Client: The target is a cupin type-2 domain-containing protein: MPVVRSSEGVTHEIHGARFVSYASPRVGSRELCAWRGEIPAGTKAPAHTVDREEVFHLLTGELLITLDGRTERVTAGDTVIIGSGATLAVENPTDRTATSWVTTSVGLTAELADGTRITPPWAN

The starting nanobody is: QVQLVESGGGLVQPGGRLRLSCAASGFTSRIFIMQWYRQSPGTERELVAAIWLSESYKDYGDSVKGRFTISRDNAKTTVYLEMNSLKPEDTATYYCSAIDTDGTYWGRGTQVTVSS

The predicted pose of the binder on its target:
């Protein structure tokens, strides 16, 4: 029975944010990956374009999320659907960490504004 | 097995400069990112600089932009932090961090003190 325990999450702390991977190829997932995101107070992450659909569910806190130039306030309990090829930017304008649950396809890459393509370790 | 060793910290006067080094060894997986964080007593640690190794993409904390530069050697096993125009508020323990497929690793830290 492939149960990933809460203590077995793999933490990738990158640029001050934490991405705790619970489902990925490392633990036997073939199609989907999932992580808990911790987004610190005051974060203003640069825009990037994802090549796979993401489902982003906010667990705690409040964020400003910009999708393809359109900004929405997202609060705990809200779900954002980020389409393949969408440009995404995330900002935490509050004084508290926001936490999220994110699911996407294994093998996600992101393209930064300068054209650099990165492979996030939490999606592989 | 995995080891990150910082060096180059010390005491320096305001306006001075230092170069920190972080040597990475014992990794069996690809290292995606190497980073510098700092922490003063009673505060949360903060990002100073990060480099995505394969992409050579660099990012900096706002308080150090224009003064600090992250770089790496050709073998991608050592990263550097060039710290210029140092201020008393840069006083902290500086930690090297590396990210591979299996998680996040931290060095023991090196002390930087900026004081008259």
């Amino acid at each position: 029975m492939p149960v990933v325990r809460s203590s077995e999450g793999v933490t990738h702390e990158i640029h001050g944010a934490r991405f705790v991977s619970y489902a990925s190829p490392r633990v036997g997932s073939r199609e989907l990956c999932a992580w808990r995101g911790e987004i610190p107070a005051g974060t203003k992450a640069p825009a990037h374009t994802v090549d796979r659909e993401e489902v982003f569910h906010l667990l705690t806190g409040e964020l400003l999320i910009t999708l393809d130039g359109r900004t929405e306030r997202v609060t705990a309990g809200d779900t954002v659907i980020i389409g393949s090829g969408a440009t995404l930017a995330v900002e935490n304008p509050t004084d508290r960490t926001a936490t999220s649950w994110v699911t996407t396809s294994v093998g996600l890459t992101a393209e930064l504004a300068d054209g650099t393509r990165i492979t996030p370790p939490w999606a592989n | 097995q995995v080891q990150l060793v910082e060096s180059g910290g010390g005491l320096v006067q305001p306006g001075g400069r230092l170069r920190l080094s972080c040597a990475a060894s014992g990794f069996t997986s690809r290292i995606f990112i190497m980073q510098w964080y700092r922490q003063s007593p009673g505060t949360e640690r903060e990002l100073v600089a990060a480099i995505w190794l394969s992409e050579s993409y660099k990012d900096y904390g706002d308080s150090v932009k224009g003064r600090f530069t992250i770089s790496r050697d050709n073998a991608k096993t050592t990263v550097y932090l060039e710290m210029n125009s140092l201020k008393p508020e840069d006083t902290a323990t500086y930690y090297c961090s590396a990210i591979d497929t299996d998680g996040t690793y931290w060095g023991r830290g090196t002390q930087v003190t900026v004081s008259s």

Consultant: All structures and changes in binding here are predictions, not measurements.

Client: Numbering each chain sequentially, would the binder substitutions F32I and I99D strengthen its grip?

Consultant: Yes, they strengthen predicted binding, and both carry forward. In CDR1, Ile32 rests on target Pro121 as phenylalanine does. In CDR3, Asp99 keeps isoleucine's packing against target His12 and Ile14 and adds a hydrogen bond to His12, while binder Asp59 gains one to target His15. Those bonds plausibly help, though neither substitution is tested alone.

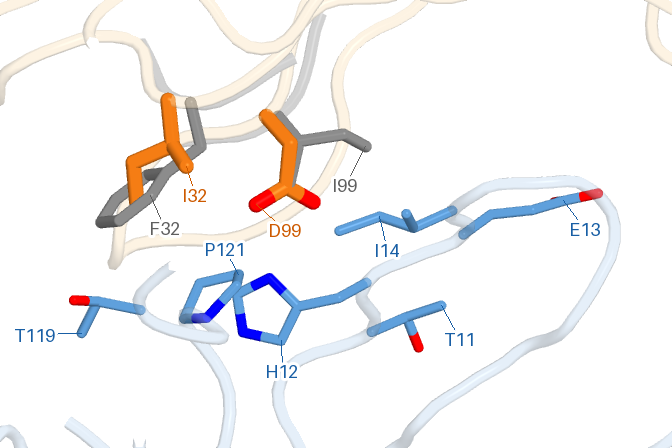
I99D and F32I near target His12, Ile14 and Pro121, with old side chains gray, new ones orange and target residues blue. In every panel, a dashed line is a polar contact in that particular model; the text follows the consensus of the predictions, so the two can differ.

Client: Explain what K58T with D59R does to binding.

Consultant: The pair severely impairs predicted binding. In CDR2, Lys58 has no lasting target contact, while Asp59 hydrogen-bonds to target His15. The variant cannot be placed reliably, so the cause stays open.

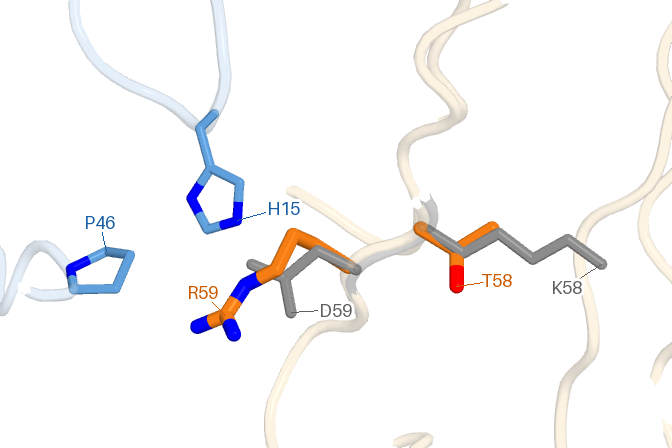
D59R and K58T overlaid on the earlier pose, near target His15 and Pro46.

Client: Choose one label for D100T with G103L: beneficial, detrimental or neutral.

Consultant: Strongly detrimental, as modelled. Asp100 and Gly103 in CDR3 only graze the target around His12, yet the variant has no dependable pose. The original residues may support the loop's shape.

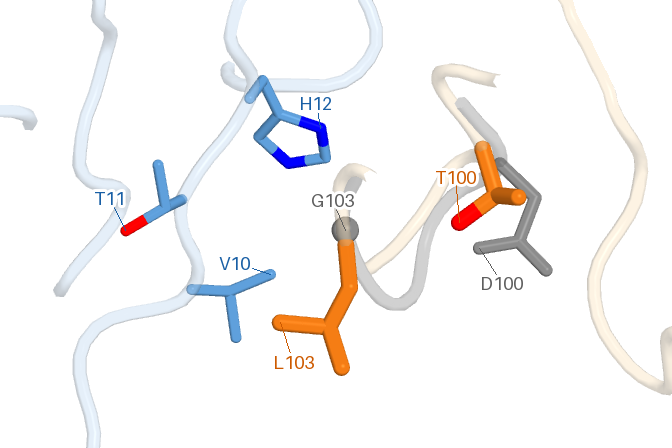
D100T and G103L overlaid on the earlier pose, near target Val10, Thr11 and His12.

Client: How do S56G and D102R look for binding?

Consultant: Promising: computed binding improves, and both are kept. Position 56 in CDR2 makes no steady contact either way. In CDR3, Asp102's salt bridge to target Arg26 gives way to an arginine that brushes target Val10 and His12. These contacts don't explain the gain.

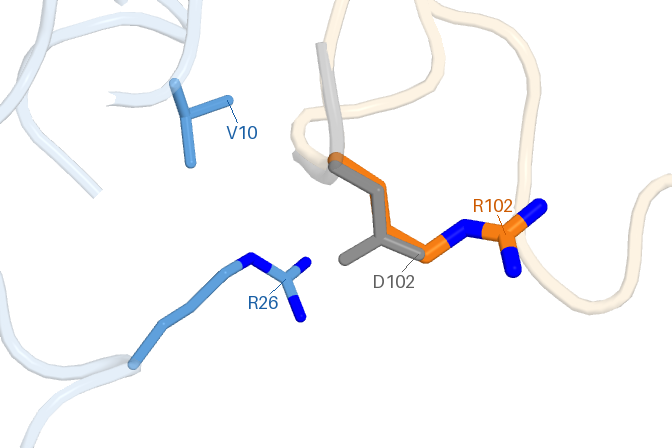
D102R near target Val10 and Arg26.

Client: Would Y57M with T104N tighten the binder's hold?

Consultant: No, the predicted grip is far weaker than in the best design so far. Tyr57 in CDR2 lies against target Leu112, Asp114 and Thr116; methionine loses Asp114. In CDR3, Asn104 keeps the backbone pairing with target Thr11 and meets His12, but lacks threonine's hydrogen bond to the target's Glu13 backbone. Either loss could matter.

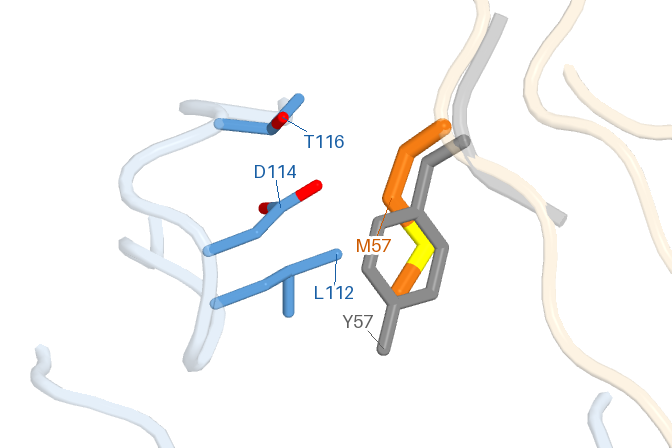
Y57M beside target Leu112, Asp114 and Thr116.

Client: What do Y57Q and T101E do to binding?

Consultant: They greatly impair modelled binding. Glu101 turns a light CDR3 contact with target Arg26 into a salt bridge and a backbone hydrogen bond. However, Gln57 loses target Thr116, binder Arg45 loses its salt bridge to target Glu13, and binder Trp52 leaves target Pro121. The scattered losses seem to outweigh the local gain.

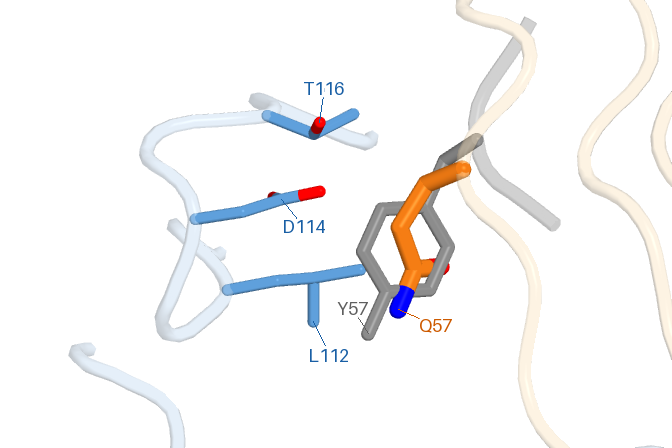
Y57Q beside target Leu112, Asp114 and Thr116.

Client: Is I33L with G103R beneficial, detrimental or neutral?

Consultant: Detrimental, by a large predicted margin. Leu33 in CDR1 meets target Ile14 as isoleucine does, and Arg103, like glycine, only skims target Val10, Thr11 and His12. The contacts leave the drop unexplained.

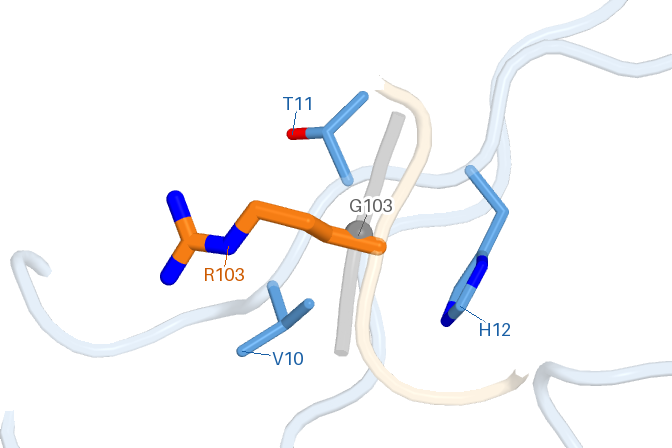
G103R near target Val10, Thr11 and His12.

Client: How does a round with Y57P and G103L look?

Consultant: Poor; expected binding deteriorates sharply, with no reliable pose. Proline removes the aromatic ring lying on target Leu112 and restricts the backbone, which may distort CDR2. Leu103, present in an earlier losing pair, could also contribute.

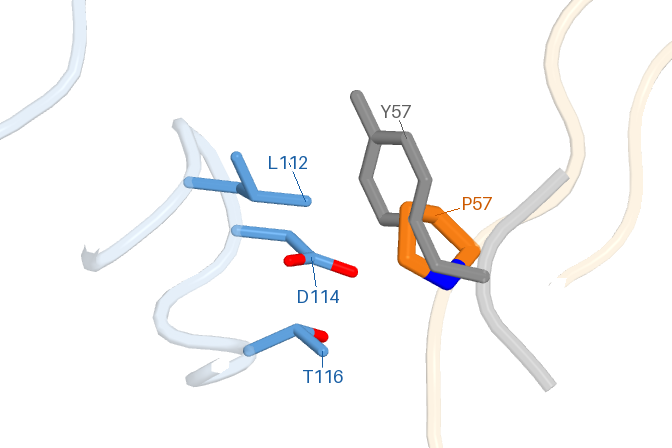
Y57P overlaid on the earlier pose, beside target Leu112, Asp114 and Thr116.

Client: Would T101D with G103I strengthen the grip?

Consultant: No, predicted binding stays roughly where it is, so neither is kept. Replacing faint contacts, Asp101 forms a salt bridge with target Arg26 and hydrogen bonds with Arg26 and Asn124, while Ile103 packs against target Val10. Other contacts form too, but binder Trp52 and Glu55 lose target Pro121 and Ile118 respectively, and binder Arg45 nears the like-charged target Arg18. Gains and losses appear to cancel.

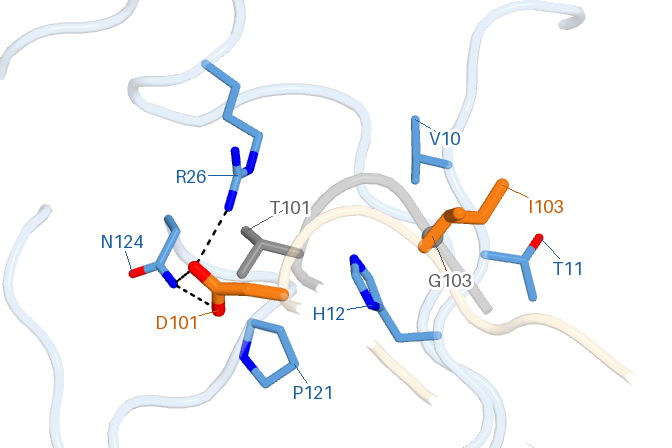
T101D and G103I near target Val10, Arg26 and Asn124.

Client: Explain the effect of W52R with Y57W.

Consultant: Computed binding suffers badly, and the variant's placement is uncertain. Trp52 in CDR2 covers target Ile118 and Pro121, a nonpolar surface that probably suits charged arginine poorly. The larger ring at binder position 57 may also fit badly.

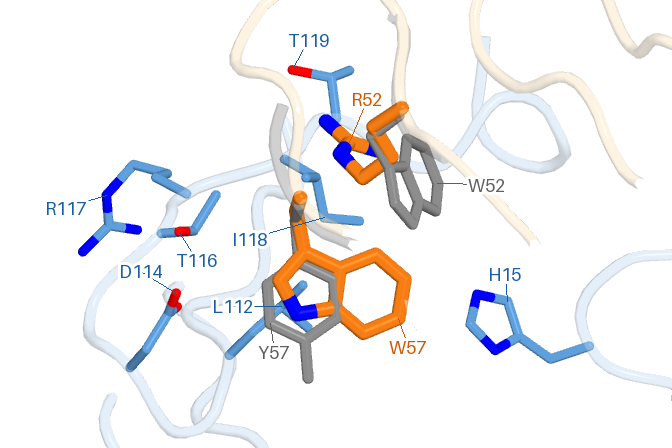
W52R and Y57W overlaid on the earlier pose, near target His15, Leu112 and Ile118.

Client: Which label fits E55W with T101W: beneficial, detrimental or neutral?

Consultant: Heavily detrimental in the prediction. Glu55 in CDR2 lies along target Thr116 and Ile118, while Thr101 lightly touches the target around Arg26. Two tryptophans might crowd these sites, but there is no trustworthy pose to show it.

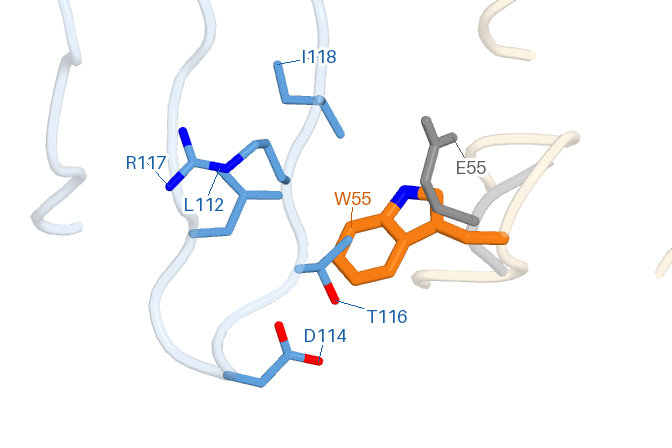
E55W overlaid on the earlier pose, near target Thr116, Arg117 and Ile118.

Client: How do D99N and T101N look?

Consultant: Poor; modelled binding falls steeply. Asn101 settles against target Arg26, but Asn99 retains only target Ile14, losing aspartate's hydrogen bond to His12 and its packing there and on Pro121. Since asparagine is about the same size, the carboxylate may be what matters, although two residues change together.

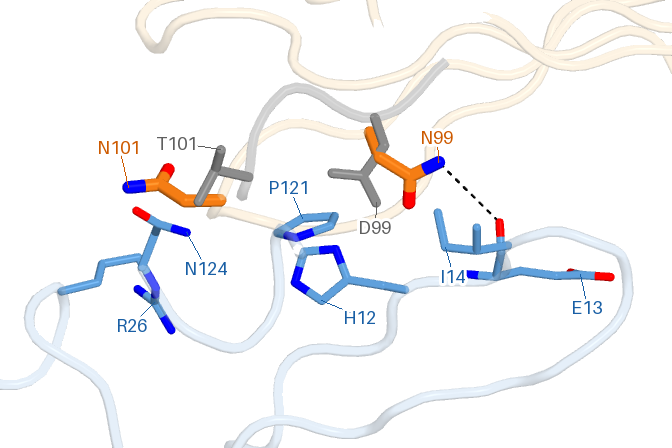
D99N and T101N near target His12, Ile14 and Arg26.

Client: Would E55Y with G103R give a firmer grip?

Consultant: No, the expected grip is much weaker, with no convincing pose. Tyrosine may fit less well than glutamate against target Thr116 and Ile118, but Arg103 also features in an earlier loss, so blame cannot be assigned.

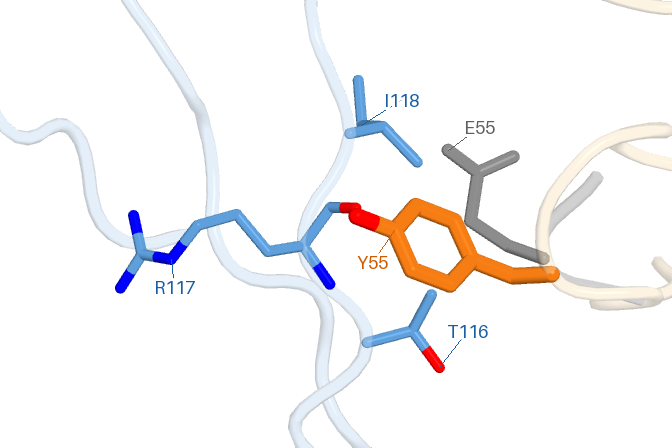
E55Y overlaid on the earlier pose, near target Thr116, Arg117 and Ile118.

Client: Explain what Q35W and Y57H do.

Consultant: They sharply impair predicted binding, leaving the pose unresolved. Gln35 in CDR1 hydrogen-bonds to the target backbone at Glu13 and His15. Its slim amide can both donate and accept, which bulky tryptophan probably cannot replace. His57 also shrinks the ring facing target Leu112.

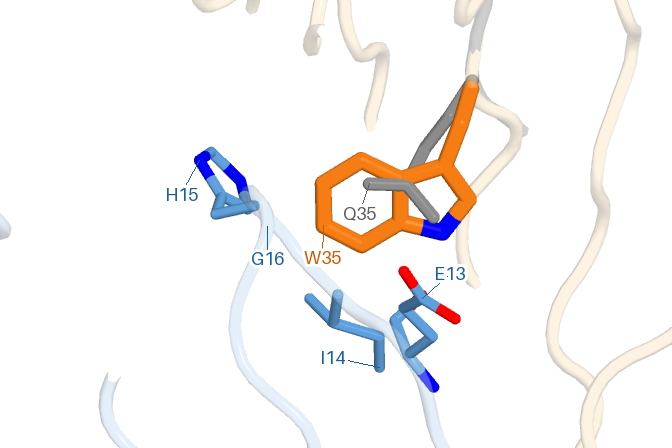
Q35W overlaid on the earlier pose, beside target Glu13 through Gly16.

Client: Beneficial, detrimental or neutral: D99W with R102T?

Consultant: Very detrimental, as computed, and no reliable pose emerges. Binder Arg102 only brushes the target, so the likelier cause is exchanging Asp99, with its bond to target His12, for a large ring.

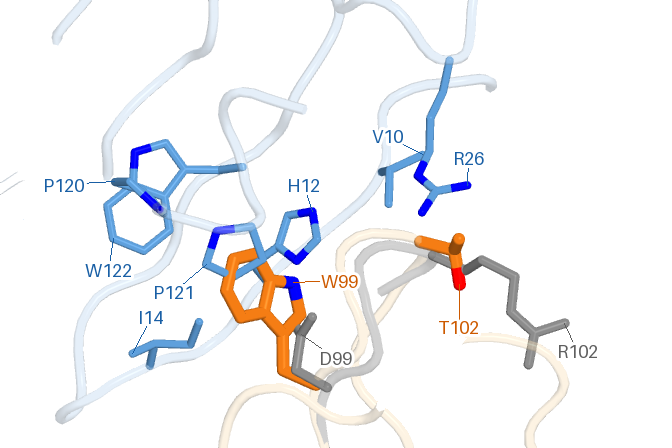
D99W and R102T overlaid on the earlier pose, near target His12, Ile14 and Arg26.

Client: How does Y57G with T101S look?

Consultant: Poor; predicted binding drops greatly, and the new contacts are uncertain. Serine is a modest change at a lightly engaged position, whereas glycine removes the whole side chain from target Leu112, Asp114 and Thr116, probably the greater cost.

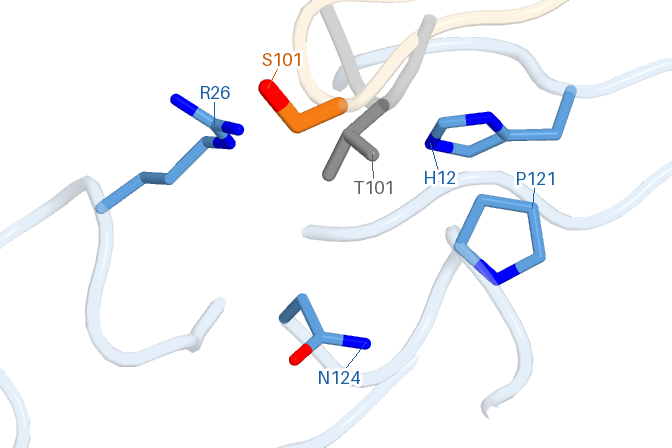
T101S overlaid on the earlier pose, near target His12, Arg26 and Asn124.

Client: Would D59R with T101G strengthen the hold?

Consultant: Yes, modelled binding strengthens, and both join the best design so far. Arg59 hydrogen-bonds to target His15 as aspartate does, and its longer chain reaches target Pro46. Gly101 trades threonine's glancing contacts for a backbone hydrogen bond to target Arg26. Binder Tyr37 also gains packing on target Glu13, and binder Trp52 a hydrogen bond to target His15. D59R's earlier loss may therefore reflect its partner K58T or the different background.

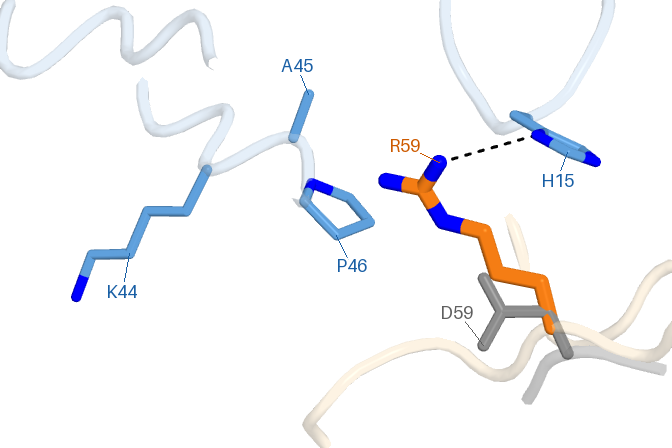
D59R near target His15, Lys44, Ala45 and Pro46.

Client: What does I33L with W52Y do to binding?

Consultant: It impairs predicted binding. Leu33 still meets target Ile14, and Tyr52 preserves the contacts with target His15 and Ile118 but loses Pro121, which binder Ile32 picks up. Tryptophan's broader ring may span this patch better, though I33L now appears in two losing rounds.

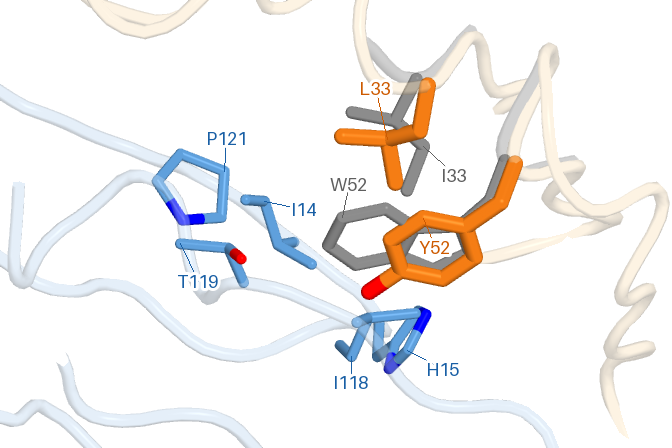
W52Y and I33L near target Ile14, His15, Ile118 and Pro121.

Client: Choose a label for G101Q with R102Y: beneficial, detrimental or neutral.

Consultant: Detrimental, with a large computed loss and no dependable pose. In the best design so far, Gly101 bonds to target Arg26 and binder Arg102 packs against it. The new side chains may disturb that arrangement.

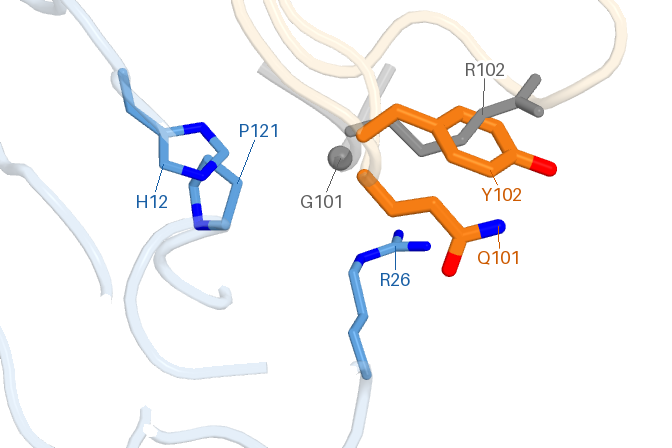
G101Q and R102Y overlaid on the earlier pose, near target His12, Arg26 and Pro121.

Client: Which design is best overall?

Consultant: The one carrying F32I, S56G, D59R, I99D, T101G and D102R. It is predicted to bind far better than the start, with a confidently modelled interface: QVQLVESGGGLVQPGGRLRLSCAASGFTSRIIIMQWYRQSPGTERELVAAIWLSEGYKRYGDSVKGRFTISRDNAKTTVYLEMNSLKPEDTATYYCSADDGRGTYWGRGTQVTVSS

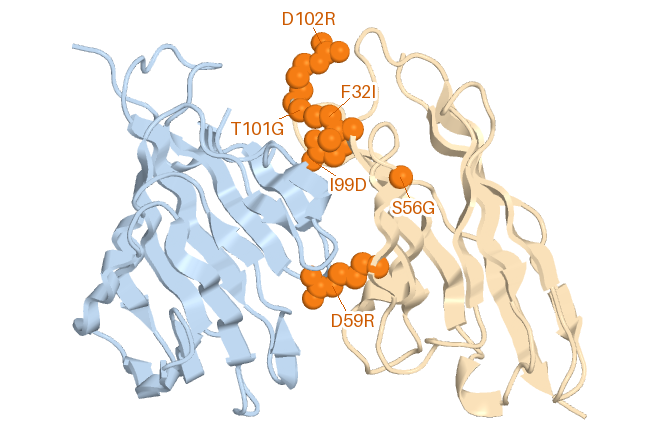
The final complex, with the target pale blue, the binder pale orange and side chains differing from the start as orange spheres.

Client: What does this target want from a binder?

Consultant: The predictions favor hydrogen bonds to the target backbone from Thr11 to Gly16, supplied by binder Gln35, Tyr37 and Thr104. Along that stretch, target His12 pairs with the binder's acidic Asp99, target Glu13 with its basic Arg45, target Ile14 with its nonpolar Ile33, and target His15 with its hydrogen-bonding Trp52 and Arg59. Framework Leu47 and Trp106 add packing.

They also favor aromatic cover, with binder Trp52 over target Ile118 and Pro121 and binder Tyr57 over target Leu112, Asp114 and Thr116, and they place binder Gly101 and Arg102 against target Arg26.

They disfavor replacing binder Tyr57, Trp52 or Asp99, putting large rings at 35 or 55, and using leucine or arginine at 103. A salt bridge to target Arg26 does not guarantee a gain. Because every round pairs two substitutions, each single-position preference remains an inference.